# Fitting a minibinder to a stress responsive A/B barrel domain

The surface in question belongs to a bacterial stress responsive A/B barrel domain. It runs from a helical stretch through a loop onto a strand, mixing charged side chains with valines and aromatic rings. The binder is a helical miniprotein of 94 residues.

Target sequence: MFVHNVFFWLKDKENEEAKAALLAGIKSLEAIESIKSVYIGPPASTRRPVIDATYDFAEILIFDDEAGHDVYQVHPLHKKFVEECAHLWEKVVIYDVEA

Starting binder: SAEDLIDNLKNAFDTKNENMRELLERARAGDKRAAALYRKYIRRARKTADEVENPAIARALRALVRGDREEFERIIRGLSEEERKKLMVYVFQI

Co-folded model of the target and the binder:
């Protein structure tokens, strides 16, 4: 199992249009067939010193294997997402997990 | 905006190179998985740079692989907005 965890920081957290556009872009990736499970959302309400709740959206994608992730990575929908939405975020951090 | 894309490319450069440096250090310390990941990133980046038809974009990708921040910044400031969008896609894919 391959788990692709992506965390997005918006350039302007107060811009509701940019926030909505980024969220819609992230959700459009759900159509990519190699994705087995999708979890998208803002930080939960939990707060402890070890919790990084500074991101605006997380995207957690589960694949059967790394090959499924490689198909996702080069997919036209993923390319379109980056082309249209990359200007909206300040930072992206990715944690890939092999389980 | 054009400055937004330039800033994003600079941030992506820094993130990619920090991650590559960490993987290389772990590989030198005997971490076999870090070594495999480092080689995969280098191979993918070089292949992408070799396949890109636009010479300026290819030079930017090679500067990224070398960790040459000054050259990378100089190139991206000379790119068109459309070229920056294409470069961003390549950087995000590798």
């Amino acid at each position: 199992m391959f788990v692709h965890n992506v965390f997005f920081w918006l350039k302007d957290k107060e811009n509701e249009e940019a926030k909505a556009a980024l969220l819609a872009g992230i959700k459009s990736l759900e159509a990519i067939e190699s994705i087995k499970s999708v979890y998208i959302g803002p930080p939960a309400s939990t707060r402890r010193p070890v919790i990084d709740a500074t991101y605006d959206f997380a995207e957690i994608l589960i694949f059967d294997d790394e090959a499924g992730h490689d198909v996702y990575q080069v997919h036209p929908l993923h390319k379109k997402f980056v082309e249209e939405c990359a200007h909206l975020w300040e930072k992206v951090v990715i944690y890939d997990v092999e389980a | 905006s054009a400055e937004d894309l330039i800033d994003n490319l600079k941030n992506a450069f820094d993130t990619k190179n920090e991650n590559m440096r960490e993987l290389l250090e772990r590989a030198r310390a005997g971490d076999k998985r870090a070594a495999a990941l480092y080689r995969k990133y280098i191979r993918r980046a070089r292949k992408t740079a070799d396949e890109v038809e636009n010479p300026a974009i290819a030079r930017a990708l090679r500067a990224l692989v070398r960790g040459d921040r000054e050259e990378f910044e100089r190139i991206i400031r000379g790119l068109s907005e459309e070229e920056r969008k294409k470069l961003m896609v390549y950087v995000f894919q590798i």

All structures and binding outcomes here are computed, not measured. Each variant is made from the baseline, the best design so far, and compared with it. Substitutions are always in the binder, and target residues are marked as such.

## K16→Q and E82→K

K16 lies in helix 1 and E82 in helix 5. The starting design has no reliable placement on the target, so neither has contacts to describe. Following these substitutions, the binder is predicted to bind more strongly, and this becomes the baseline. It now takes up a defined position, but neither new residue touches the target consistently, so direct contacts do not explain the gain.

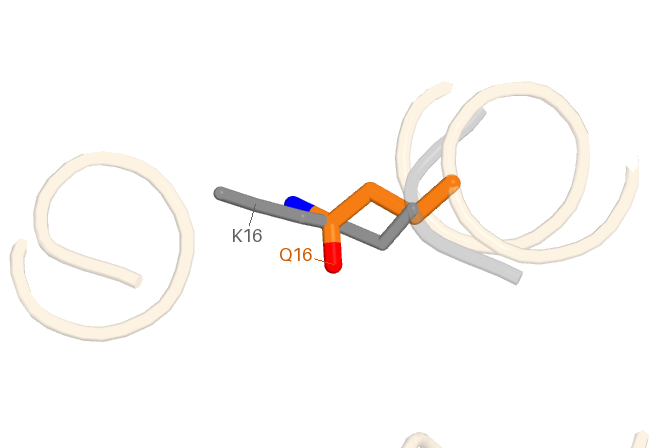
K16→Q, with the old side chain gray and the new one orange; target residues, blue in close-ups, are too distant to appear here. These views use one predicted model apiece and draw its polar contacts as dashes; the description keeps to bonds found in a majority of the models.

## N8→I and F92→H

N8, in helix 1, hydrogen-bonds to target K11 and the backbone of target A86 and W89. F92, in helix 5, rests against target V82, W89 and V92, while its backbone bonds to target Q73. Judged against the baseline, the variant's modelled hold is far looser, and it is dropped. No dependable pose remains. Isoleucine cannot make the amide's hydrogen bonds, and histidine is rather polar for a hydrophobic patch, so either could be responsible.

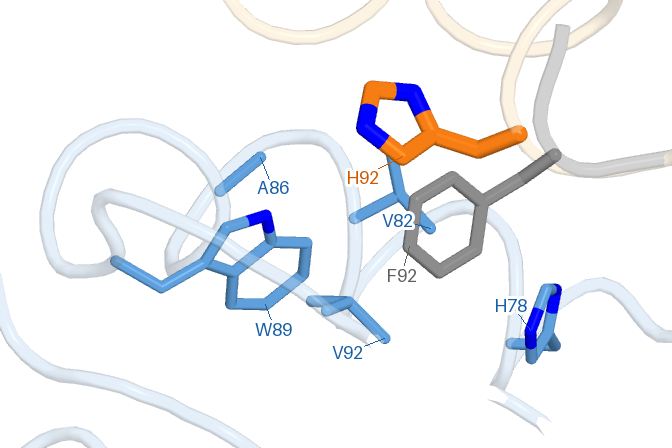
F92→H beside target H78, V82, A86, W89 and V92.

## M88→L and Q93→F

In helix 5, M88 leans on target V82, and Q93 grazes target Q73, V74 and K79. The predicted affinity comes out behind, and the baseline stands. The variant cannot be placed with confidence. Leucine may lack methionine's reach, or phenylalanine may suit this partly polar spot poorly.

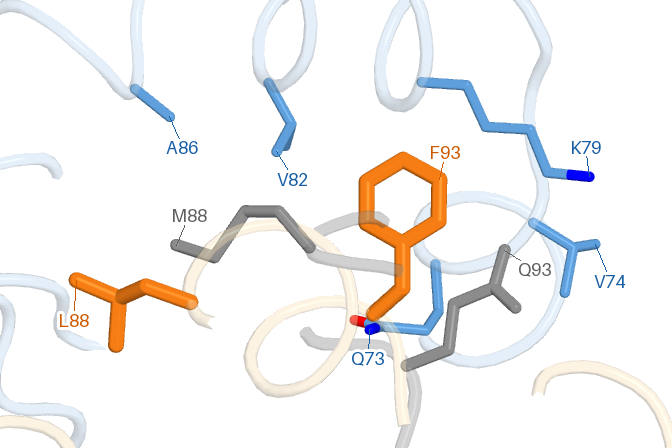
Q93→F and M88→L with target Q73, V74, K79, V82 and A86.

## N8→M and V89→M

N8 bonds to target K11, A86 and W89, while V89, in helix 5, sits among target K79, V82 and E83. The pair is computed to be affinity-reducing and is set aside. The binding geometry becomes uncertain, perhaps because methionine gives up the hydrogen bonds at position 8 or crowds the space valine filled.

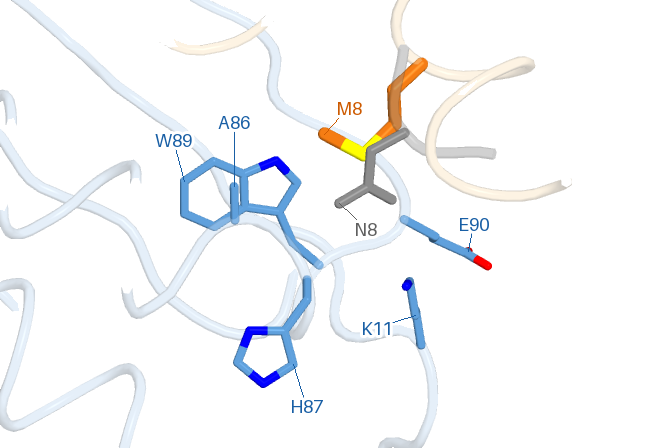
N8→M with target K11, A86, H87, W89 and E90.

## D4→A and K40→M

D4, in helix 1, lies against target K11, and K40, in helix 2, forms a salt bridge with target E66. With both replaced, the binder is expected to bind more weakly, so neither change is kept. No clear pose emerges. Each substitution removes a charge facing an opposite one on the target, a plausible cost.

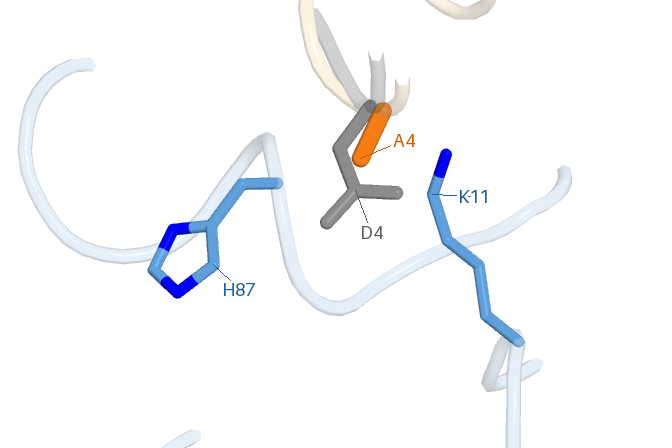
D4→A beside target K11 and H87.

## D4→W and V89→W

D4 touches target K11, and V89 nestles against target K79, V82 and E83. The variant's predicted hold is looser, and the baseline is unchanged. Its contacts cannot be read reliably, but a bulky indole may be hard to accommodate at either site.

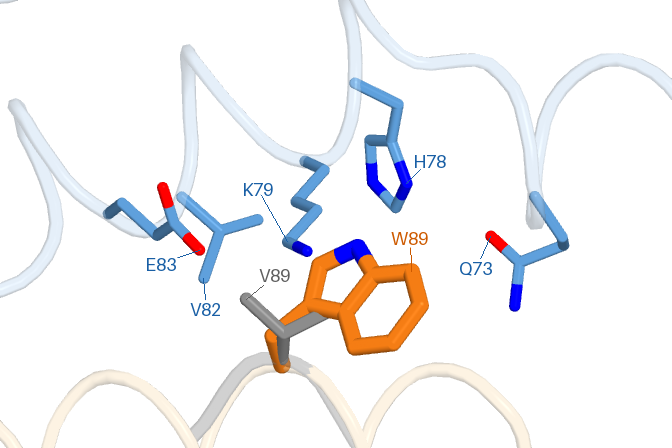
V89→W with target Q73, H78, K79, V82 and E83.

## N8→T and L79→M

N8 hydrogen-bonds to target K11 and the main chain of target A86 and W89. L79, in a loop, has no lasting target contact. The computed affinity comes out far ahead, and both substitutions enter the baseline.

T8 keeps those hydrogen bonds and also packs against target A86 and W89. Nearby, binder D4 gains a backbone hydrogen bond to target K11, and binder L5 meets target A86. Threonine probably suits the site by pairing a hydroxyl for bonding with a methyl for packing. M79 stays off the interface, though its contribution cannot be separated.

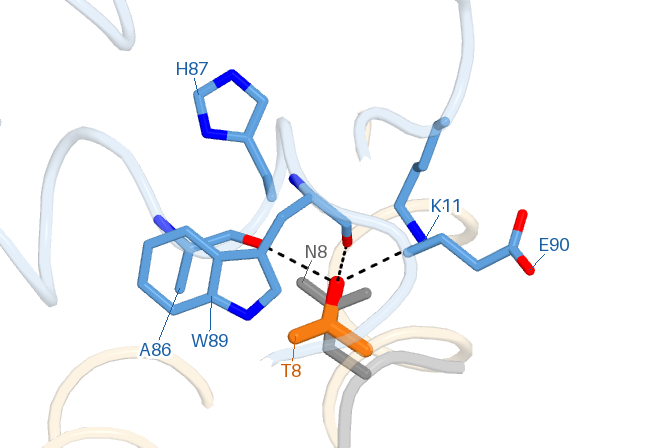
N8→T among target K11, A86, H87, W89 and E90.

## F92→V and Q93→H

F92 now covers target H78, V82, W89, V92 and I94, while Q93 brushes target Q73 and V74. The pair is predicted to be roughly affinity-neutral and is not adopted. The new valine keeps the backbone bond to target Q73 but packs only against target V82, and the histidine settles on target V74. That gain may offset the lost ring, though the contacts do not fully explain the even result.

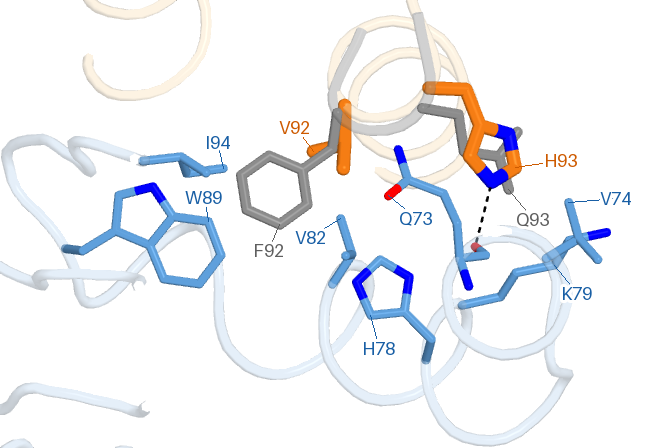
F92→V and Q93→H with target Q73, V74, H78, K79, V82, W89 and I94.

## D4→T and N11→W

D4 both packs against target K11 and bonds to it through the backbone. Further along helix 1, binder N11 hydrogen-bonds to the backbone of target E90. Following these substitutions, modelled binding is weaker, and the baseline stays. T4 retains only the backbone bond, while the tryptophan lies on target W89, K91 and V92 without bonding to target E90. The added packing apparently does not repay what is lost.

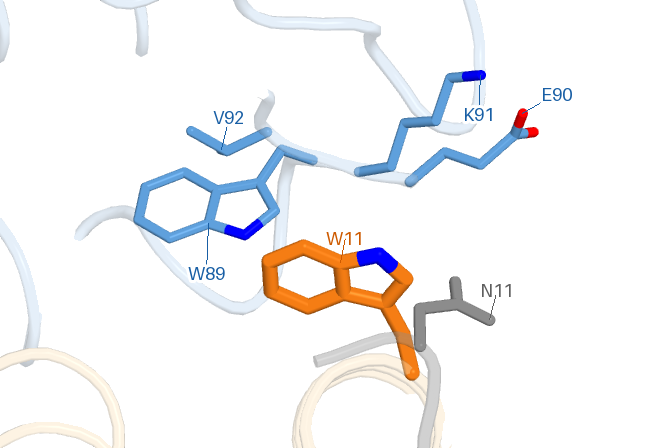
N11→W against target W89, E90, K91 and V92.

## L5→N and K85→L

L5, in helix 1, contacts target A86 and H87, and K85, in helix 5, lies along target E83. The variant's predicted hold is much looser, and it is discarded. N5 only skims target H87, and L85 still meets target E83 but without a complementary charge. Binder T8 loses target W89, and binder D4 its packing on target K11, despite some new packing elsewhere. This suggests that helix 1 sits less snugly.

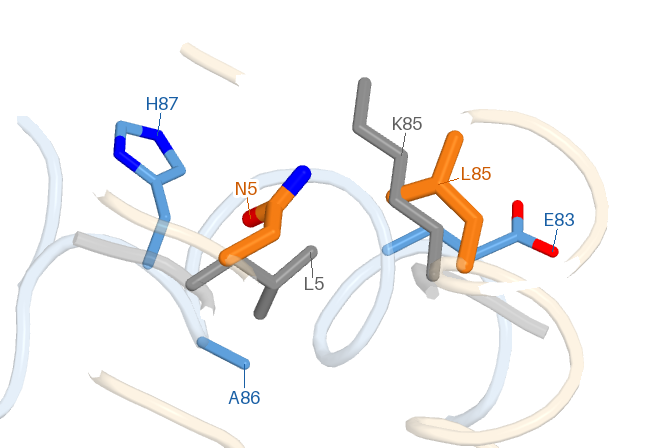
L5→N and K85→L with target E83, A86 and H87.

## D31→S and I75→V

D31 is in a loop and I75 in helix 4, neither in sustained contact with the target. The predicted affinity comes out ahead, making this the baseline. The new residues are also off the interface. An indirect effect through charge or internal packing is possible, but the contacts offer no explanation.

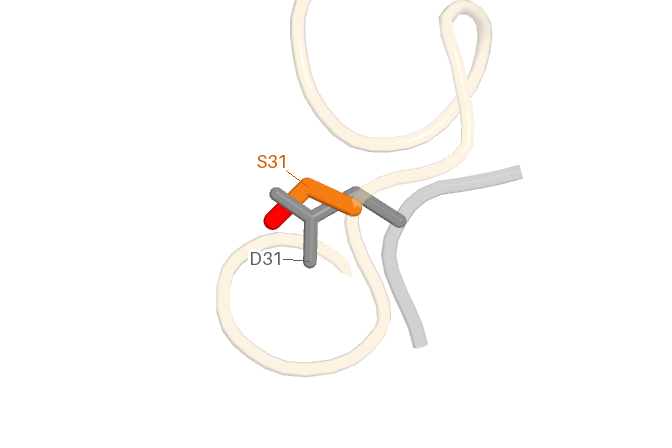
D31→S, with no target residue near enough to draw.

## D4→E and F92→Y

D4 now packs against target K11 and H87, and F92 covers target H78, V82, W89, V92 and I94. The pair is modelled as affinity-reducing and is left behind. E4 keeps its backbone bond to target K11 but packs only against target H87. Y92 hydrogen-bonds to target W89 and, through its backbone, target Q73, yet its packing shrinks to target W89 alone. Satisfying the hydroxyl may draw the ring off the hydrophobic patch, though the longer acid could also contribute.

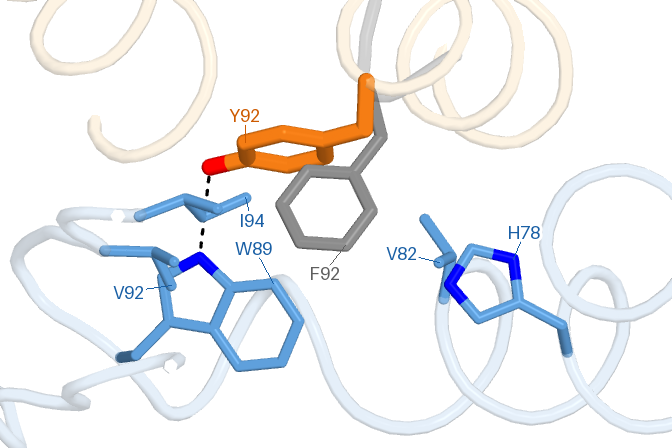
F92→Y with target H78, V82, W89, V92 and I94.

## D4→S and Q93→H

D4 rests on target K11 and H87, and in this baseline Q93 hydrogen-bonds to the backbone of target Q73. After these changes the binder is predicted to bind more weakly, and neither is retained. S4 keeps just the backbone bond to target K11, and H93 touches target Q73 without bonding. Since H93 also appeared in a neutral pair, suspicion leans toward the lost aspartate, although glutamine had no hydrogen bond to lose then.

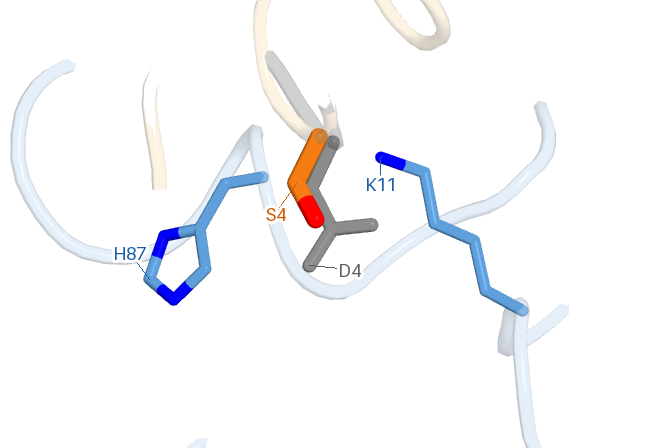
D4→S beside target K11 and H87.

## D7→L and K85→N

D7, in helix 1, makes glancing contact with target K11, and K85 lies against target E83. The computed hold is far looser, and the baseline remains. The variant finds no well-defined position. Both original charges face opposite ones, so electrostatics may matter more than these modest contacts suggest.

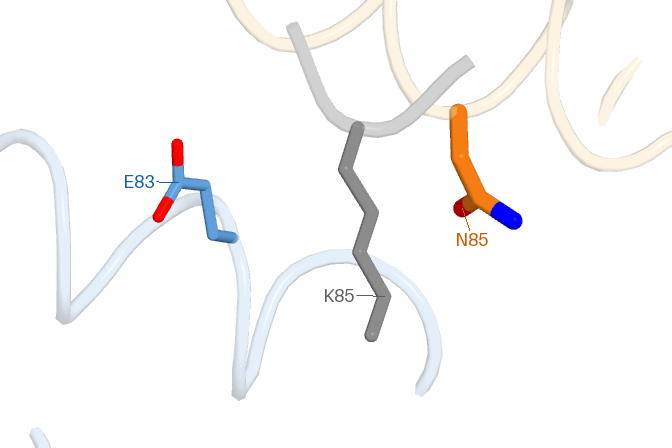
K85→N next to target E83.

## T8→I and N11→M

T8 hydrogen-bonds to target K11, A86 and W89, and binder N11 to target E90. The predicted affinity falls far behind, and the variant is dropped. There is no trustworthy pose to inspect. Isoleucine keeps threonine's branching, but neither new side chain can replace the bonds to the target backbone, which is the likely problem.

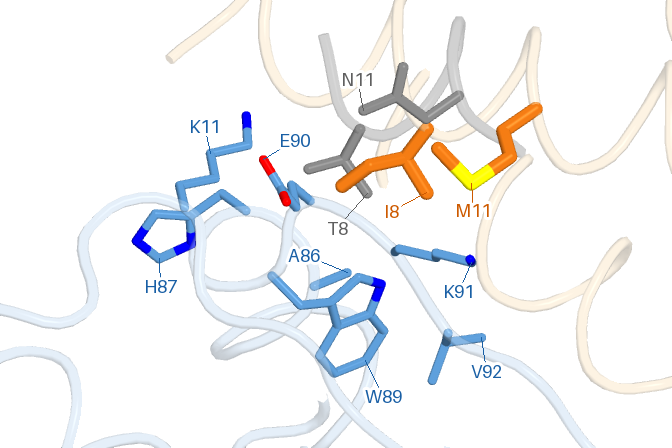
T8→I and N11→M with target K11, A86, H87, W89, E90, K91 and V92.

## L5→T and T15→V

In helix 1, L5 sits on target A86 and H87, and T15 just reaches target V92. The pair is predicted to be strongly affinity-reducing and is not kept. T5 only grazes target K11 and H87, while V15 meets target K91. In helix 5, binder M88 loses target V82, and binder F92 loses target H78 and V92. As with asparagine, a smaller polar residue at position 5 may unsettle the wider interface, though neither was tested alone.

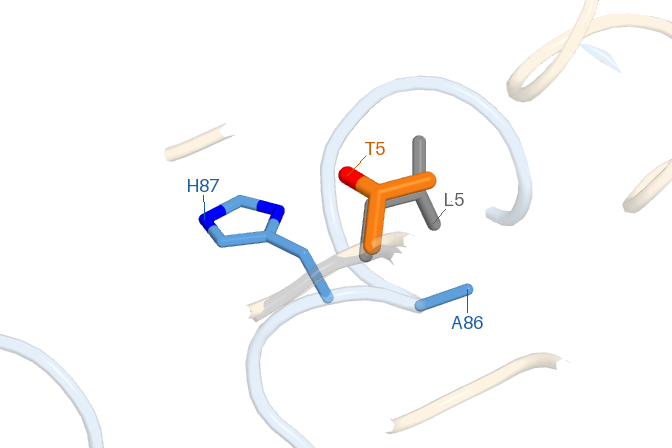
L5→T beside target A86 and H87.

## D7→Y and T8→W

D7 lightly touches target K11. T8 bonds to that lysine and fits against target A86 and W89, bonding to their backbone. The modelled hold is much looser, so the baseline stands. No convincing placement is found. Tryptophan is probably too large for threonine's niche, and losing the neighboring charge may add to the cost.

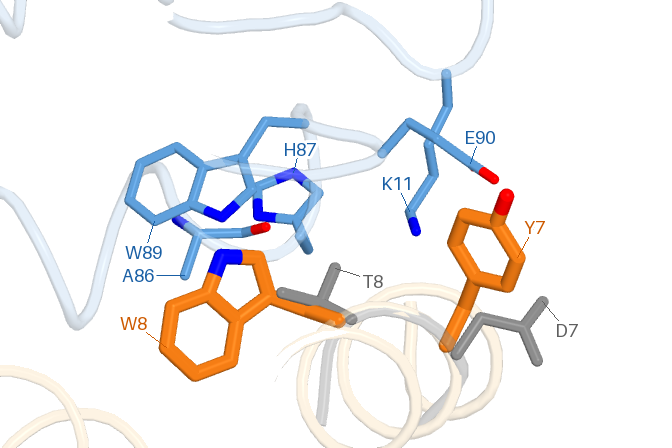
T8→W and D7→Y, laid onto the baseline's pose, with target K11, A86, H87, W89 and E90.

## K40→Y and M88→L

K40 pairs with target E66, and M88 spans target V82 and A86. Following these substitutions, the binder is expected to bind far more weakly, and they are set aside. Y40 makes no stable contact, L88 keeps only target A86, and the binder shifts. New contacts appear, including binder I94 on target F8, but binder D4 and L5 lose packing. The missing salt bridge, leucine's shorter reach, or both could drive the shift.

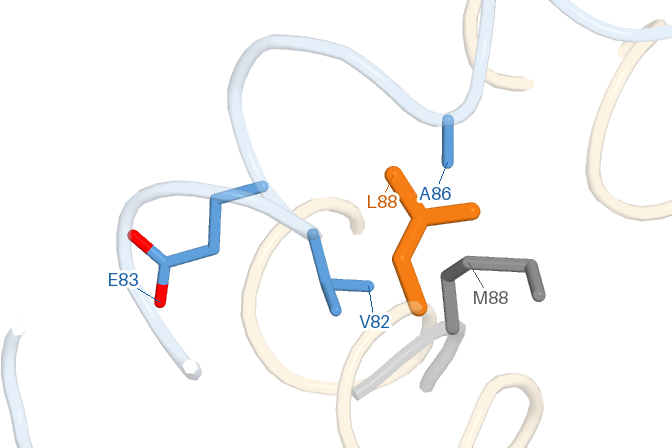
M88→L with target V82, E83 and A86.

## The design with N8→T, K16→Q, D31→S, I75→V, L79→M and E82→K

The best design carries these six substitutions. It is predicted to bind far better than the start, with a confidently modelled interface, although T8 is the only new residue in steady contact with the target.

Final binder: SAEDLIDTLKNAFDTQNENMRELLERARAGSKRAAALYRKYIRRARKTADEVENPAIARALRALVRGDREEFERVIRGMSEKERKKLMVYVFQI

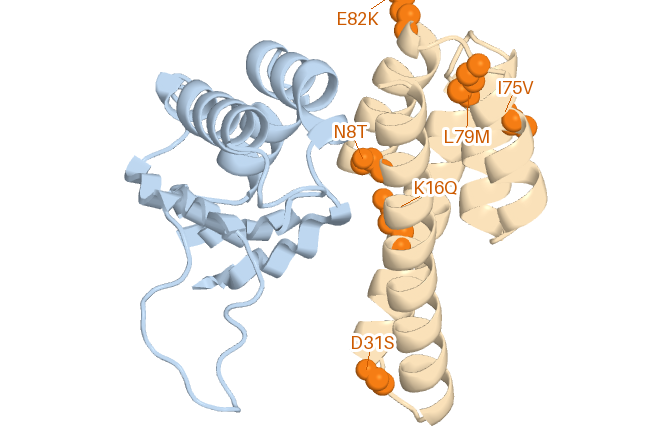
The final complex, with the target pale blue, the binder pale orange and side chains that differ from the start as orange spheres.

## What this target wants from a binder

Substitutions came in pairs, so preferences at single positions are inferences. On binder helix 1, the predictions favor compact polar side chains that bond to the target backbone: threonine at 8 for target A86 and W89, and asparagine at 11 for target E90. Beside them they favor aspartates at 4 and 7 near target K11, and leucine at 5 on target A86 and H87.

On helix 5 they favor hydrophobic packing around target V82, from a flexible methionine at 88, a small valine at 89 and phenylalanine at 92, although valine at 92 is tolerated alongside histidine at 93. Binder Q93 bonds to target Q73, while binder K40 and K85 complement target E66 and E83.

The predictions disfavor hydrophobic or bulky residues at binder positions 8 and 11, small polar ones at 5, leucine at 88, larger ones at 89, tyrosine at 92, and removal of the complementary charges.